# Nanobody variants against a ParE toxin

The target is the ParE toxin of the parDE type II toxin-antitoxin system from Rubritalea.

Target sequence: MADYKLSLLAEEDLISIYAYTYETWGIEQLDTYKGYLTKALEEITADPFGIGSKSRDDLAEGCRTYRVQHHYYVYRVKNSTVETARVLHEYMDFHLQTKESYFPI

Starting nanobody, numbered sequentially: DVQLQASGGGSVQAGGSLRLSCVASQNLSPFFLMGWYRQVPGSQRERVALIVVRTIDYAGSVEGRFTISRDNAKNSIYLQMNNLKPEDSAVYYCRARRGRDYWGQGTQVTVSS

Computed backbone of the complex, before any changes:
């Protein structure tokens, strides 16, 4: 079973998603969406190259994306660890929002 | 608009305890996101402990040692820090969010070995 790390930016991305979801739709939708995001991270960690994972070497070497509803985990695997750089909304410019330096150390 | 005043920092030996306080200029009852971040010079601010609606998230490095709480009657949030380690040395900032983020000025915590 792989391990995982979230970058500081990815942590803040999640917090912003939670805040926006609660502010817009309330606690029930927050709980539901948080569940989707948590389950997706577990799925990525269990099988980082499985169904639903898409290669995105154009963003950064070894980079992959995994869609969760209206967001994407942007991650790579290094030393058997899933390193998540960002959690981006589907309408964001992934090239502007993703840099090699964003991956956790 | 909303002002947050952090206090309670200081110098302590490793293994010691400190209690940080953050007092808001307005009622905190409507705020659903509040907590503590810390920053060492040259690094990004990192989450320490955060209340998000009805859940509490701690950084792994402080698990079991730090406890966040809130007292709406006093418009305050607190961070009880036990078993302090030198790597906990930082400026600690409180955060509260309702539509936008509000940040306190910070309070210095220094843990000597």

All structures and outcomes here are computed, and no experiment has tested them.

## CDR1 and its neighbouring loops

How does F32P in CDR1 with V52A in CDR2 compare with the starting nanobody, the current reference?

Result: It ranks far worse. Phe32 lies against the target's helical Ala19, Tyr22 and Glu23, while Val52 grazes target Tyr18. The variant has no dependable pose, and either smaller side chain could be responsible.

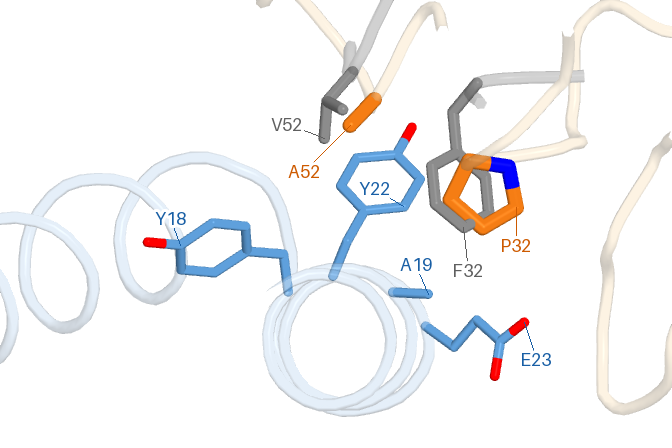
F32P and V52A near target Tyr18, Ala19, Tyr22 and Glu23, with old side chains gray, new ones orange and target residues blue. Here and below, any dashes link polar atoms that lie close in one sampled model; the description keeps to bonds found in a majority of the models.

What happens when F32L is paired with R54V in CDR2?

Result: The pair is predicted to be very damaging. Arg54 rests on target Ile27 and forms a salt bridge with Asp31, which valine cannot do. That loss may matter, but the variant's placement is uncertain.

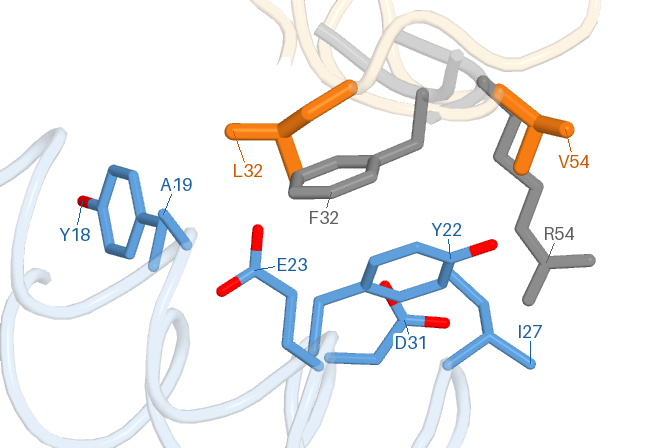
F32L and R54V with target Tyr18, Ala19, Tyr22, Glu23, Ile27 and Asp31.

How does L50I in CDR2 fare with G99A in CDR3?

Result: The variant ranks far worse. Leu50 covers target Ile15, and Gly99's backbone hydrogen-bonds to target Glu23. No reliable pose emerges; altered branching or reduced backbone freedom might disturb these contacts.

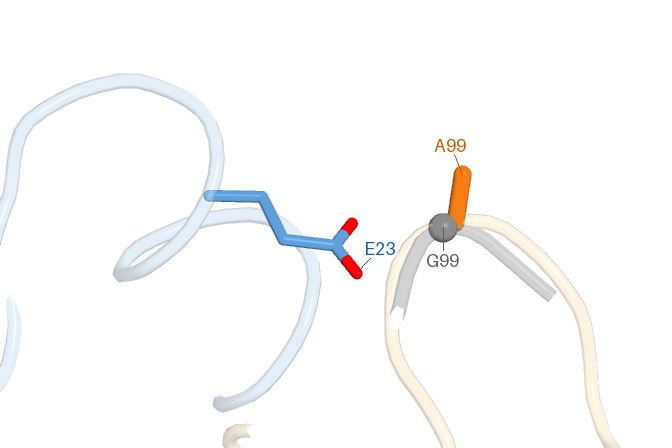
G99A near target Glu23, overlaid on the reference pose.

What follows from F32K with R98H in CDR3?

Result: Heavy damage is predicted, and no clear pose. Arg98 only brushes target Glu23, whereas lysine at 32 brings charge to the partly nonpolar Ala19 and Tyr22 patch, a possible mismatch.

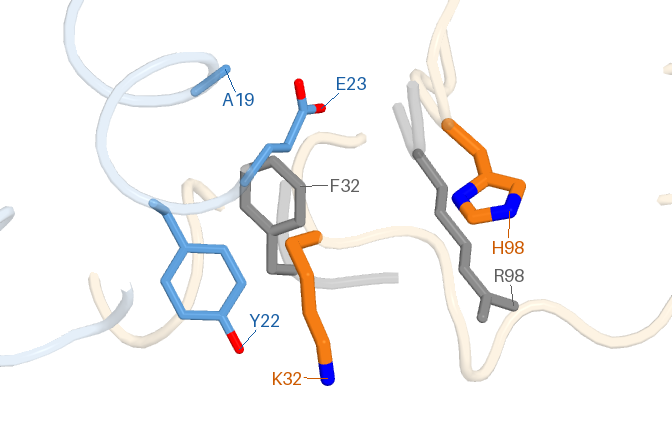
F32K and R98H beside target Ala19, Tyr22 and Glu23.

Where does the CDR1 pair P30S and F32Y rank?

Result: It ranks worse, without a trustworthy pose. Pro30 makes no lasting target contact, so suspicion falls on the hydroxyl added at 32, though neither replacement is isolated.

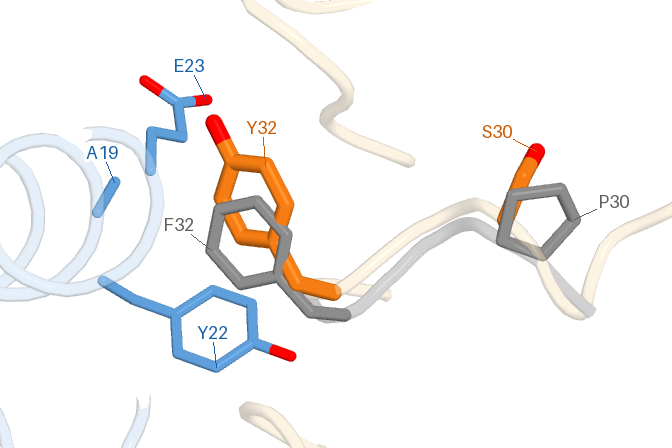
F32Y and P30S, overlaid on the reference pose, near target Ala19, Tyr22 and Glu23.

## CDR2 and the surface around target Tyr18

What do V52F and, in CDR3, R97N do?

Result: Together they rank far worse. Val52 skims target Tyr18, and Arg97 leans on target Ala19. With the new pose unresolved, crowding at 52 and lost reach at 97 are only possibilities.

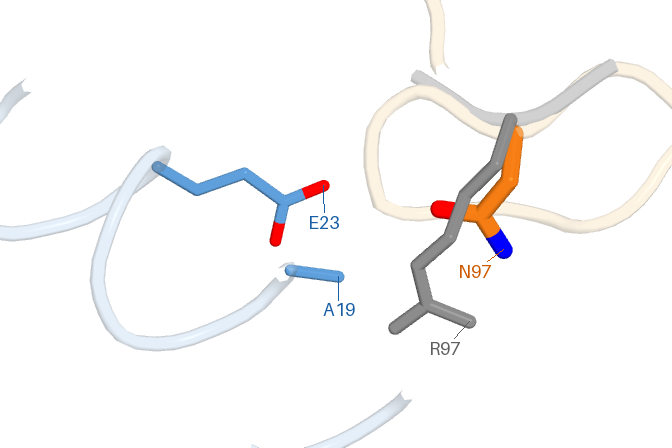
R97N, overlaid on the reference pose, near target Ala19 and Glu23.

How does P30S perform with D57F in CDR2?

Result: This variant ranks better and becomes the reference, carrying both replacements forward. Asp57 hardly reaches target Lys34, but Phe57 settles against target Leu14, Ile15 and Tyr18. Covering that hydrophobic patch probably helps, since Ser30, like proline, makes no steady contact.

The pose also shifts. Framework Arg47 gains a salt bridge to target Glu12 and contact with Ile15, and Thr55 meets target Tyr18. Framework Tyr37 loses its hydrogen bond and packing with target Glu12, and Gln44 leaves target Leu8.

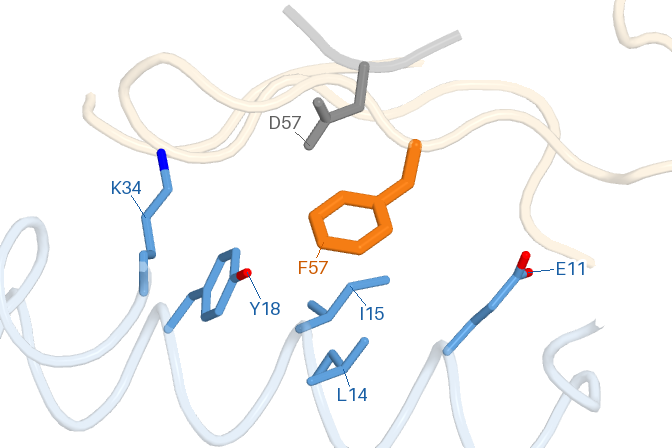
D57F with target Glu11, Leu14, Ile15, Tyr18 and Lys34.

Against this reference, where does F32Y with F57H stand?

Result: It ranks far worse and cannot be placed with confidence. Both rings become more polar, which may suit neither the target's Ala19 and Tyr22 near position 32 nor its Leu14 and Ile15 near 57.

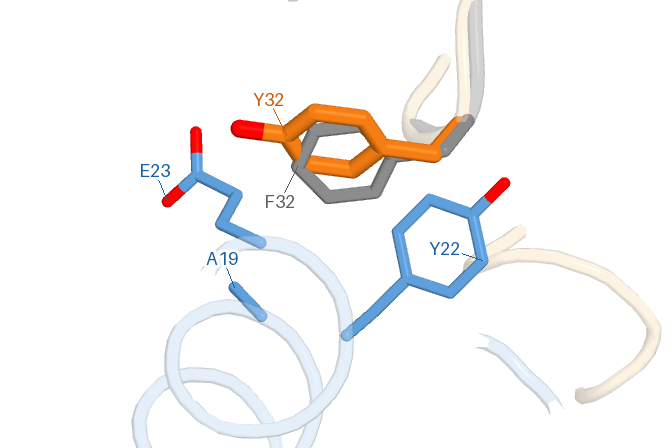
F32Y, overlaid on the reference pose, beside target Ala19, Tyr22 and Glu23.

## The margins of CDR1 and CDR3

What is the effect of L28I in CDR1 with R98K?

Result: The prediction is severe damage, with no settled pose. Neither Leu28 nor Arg98 touches the target consistently in the reference, so the contacts do not explain this.

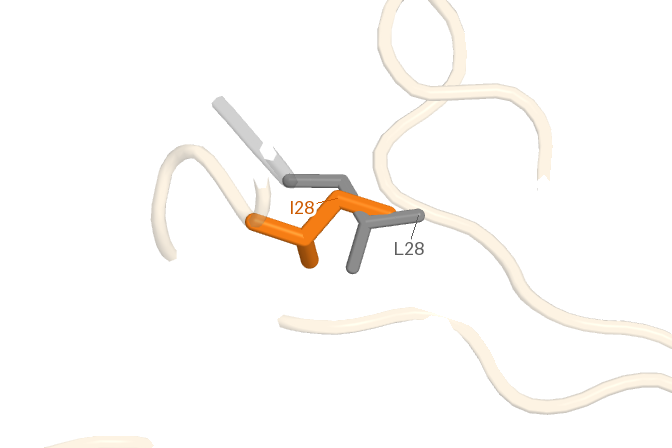
L28I, with no target residue close enough to draw.

## The CDR2 loop and its neighbours

How does F32L fare alongside R54L?

Result: The variant ranks far worse, and its pose is undetermined. Leucine at 54 could suit target Ile27 but cannot keep the salt bridge to Asp31. Losing the ring at 32 may also contribute.

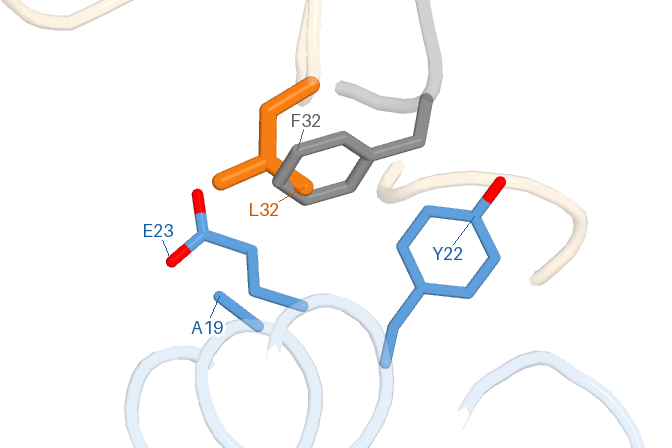
F32L against target Ala19, Tyr22 and Glu23.

What comes of V52P with Y58F, both in CDR2?

Result: They are predicted to be highly damaging, leaving no credible pose. Val52 lightly touches target Ile15, Tyr18 and Ala19, and Tyr58 grazes target Glu11. Such faint contacts explain little, though proline might distort the loop.

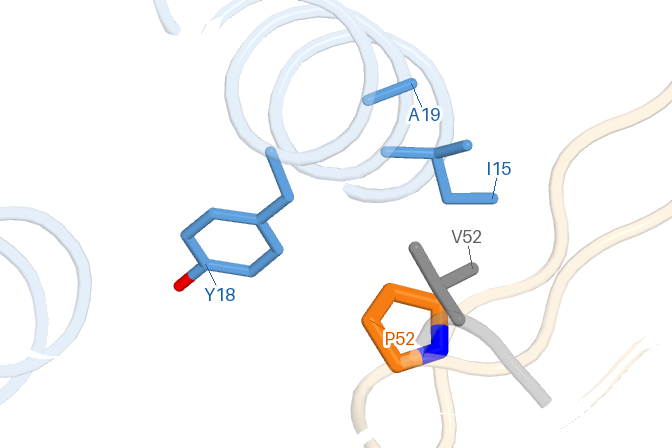
V52P near target Ile15, Tyr18 and Ala19.

How do T55K and Y58R compare with the reference?

Result: The pair ranks far worse. Thr55 sits against target Tyr18 and hydrogen-bonds to Lys34, while Tyr58 is peripheral. Lysine at 55 might repel target Lys34, but no firm pose supports this.

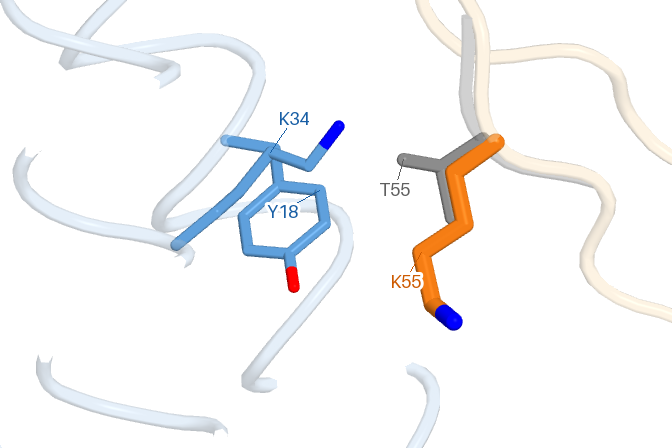
T55K beside target Tyr18 and Lys34.

What happens with F32V and F57L?

Result: They are predicted to be tolerated, ranking about level, and the reference stays. Val32 keeps contact with target Ala19, Tyr22 and Glu23, so a ring is not essential here. Leu57 retains target Ile15 but loses Leu14 and Tyr18.

Arg47 gives up target Glu12 and Ile15, and Thr55 leaves target Tyr18. In possible compensation, Tyr37 regains its hydrogen bond and packing with target Glu12, which also forms a salt bridge with CDR3's Arg95.

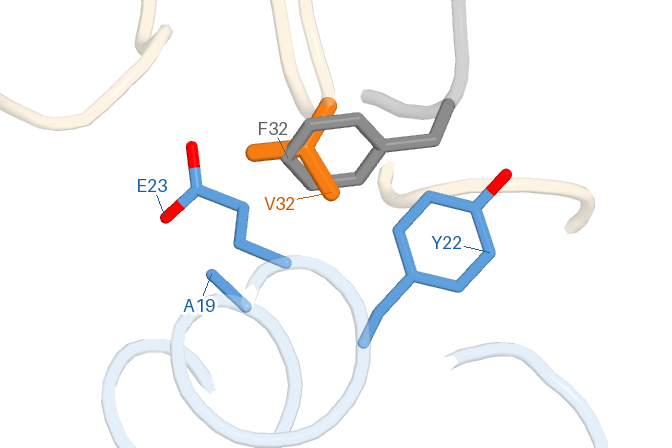
F32V against target Ala19, Tyr22 and Glu23.

## The loops facing target Glu23 to Lys34

Where does R54S with G99S rank?

Result: It ranks far worse and lacks a convincing pose. Gly99 now only skims target Glu23, whereas Arg54 engages target Ile27 and Asp31. Serine at 54 is probably too short to replace those contacts.

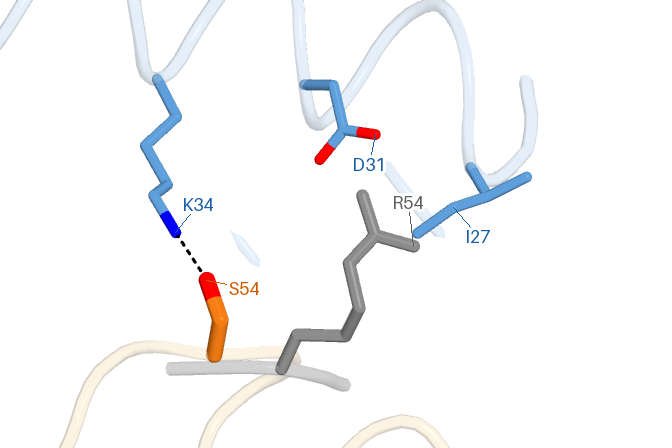
R54S near target Ile27, Asp31 and Lys34.

What does F32L do in combination with R97K?

Result: The combination is predicted to be strongly damaging. Leu32 keeps target Ala19 and Glu23 but loses Tyr22. Arg97's salt bridge to target Glu23 disappears, as Lys97 finds no stable partner despite its charge. These losses apparently outweigh Val52's firmer contact with target Ile15.

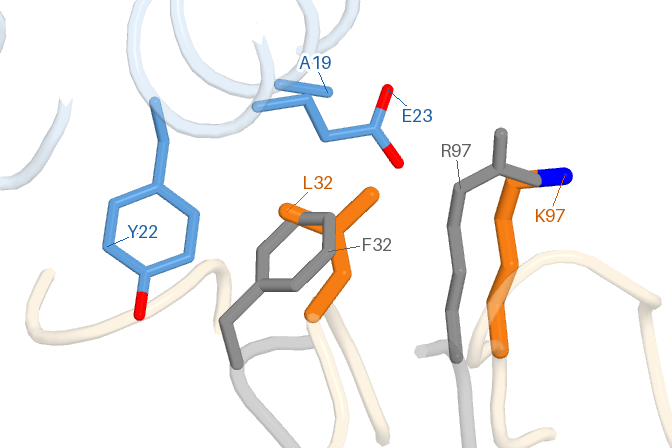
F32L and R97K with target Ala19, Tyr22 and Glu23.

How do the adjacent replacements R54W and T55I fare?

Result: They rank far better, and both enter the reference. Trp54 gives up the salt bridge but spreads across target Ile27, Leu30, Asp31 and Lys34. Ile55 loses the hydrogen bond to target Lys34 yet lies against Tyr18, Leu30 and Lys34, and Val53 gains packing against target Ile27.

Broad nonpolar coverage seems to outweigh the lost polar bonds, which the smaller valine, leucine and serine at 54 may be unable to offset. Neither replacement can be credited alone.

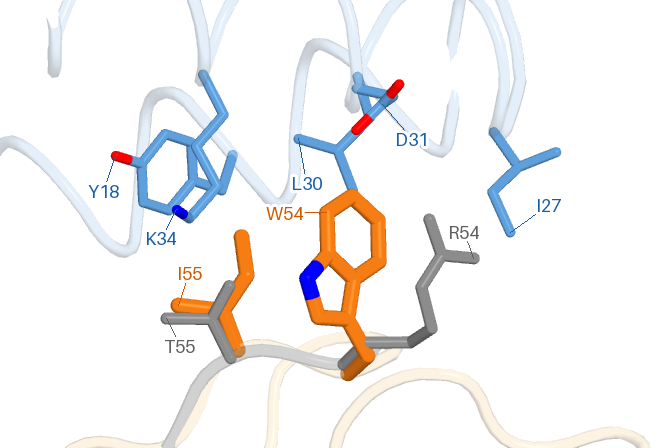
R54W and T55I among target Tyr18, Ile27, Leu30, Asp31 and Lys34.

## What this target wants from a binder

The best design carries P30S, R54W, T55I and D57F. It ranks far better than the start, with moderate confidence in its predicted interface.

Final sequence: DVQLQASGGGSVQAGGSLRLSCVASQNLSSFFLMGWYRQVPGSQRERVALIVVWIIFYAGSVEGRFTISRDNAKNSIYLQMNNLKPEDSAVYYCRARRGRDYWGQGTQVTVSS

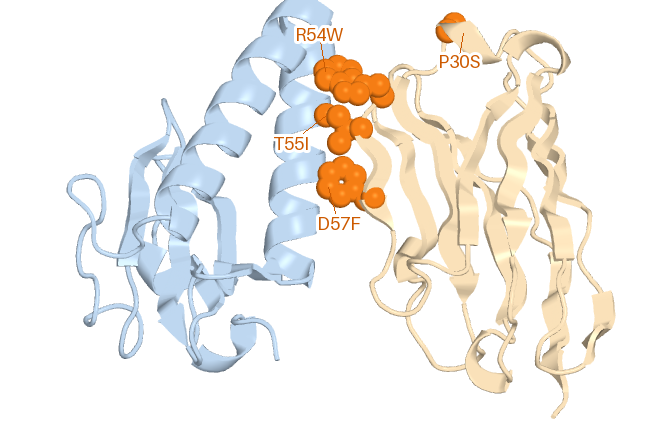
The final complex, with target pale blue, binder pale orange and changed side chains as orange spheres.

The predictions favor a hydrophobic CDR2 against the target's helical surface. The binder's Leu50, Val52 and Phe57 cover target Leu14, Ile15 and Tyr18. Val53, a large ring at 54 and a nonpolar side chain at 55 extend that cover over target Tyr22, Ile27, Leu30 and Lys34.

At binder position 32 they favor phenylalanine, reaching target Ala19, Tyr22 and Glu23; valine is tolerated alongside Leu57. Arginines suit the acidic flanks, with Arg47 facing target Glu11 and Glu12, and Arg97 facing target Glu23.

The predictions argue against smaller side chains at 54, lysine at 55, histidine at 57, replacing Arg97, and proline, leucine, lysine or tyrosine at 32. Each appears only in paired replacements, so these warnings remain tentative.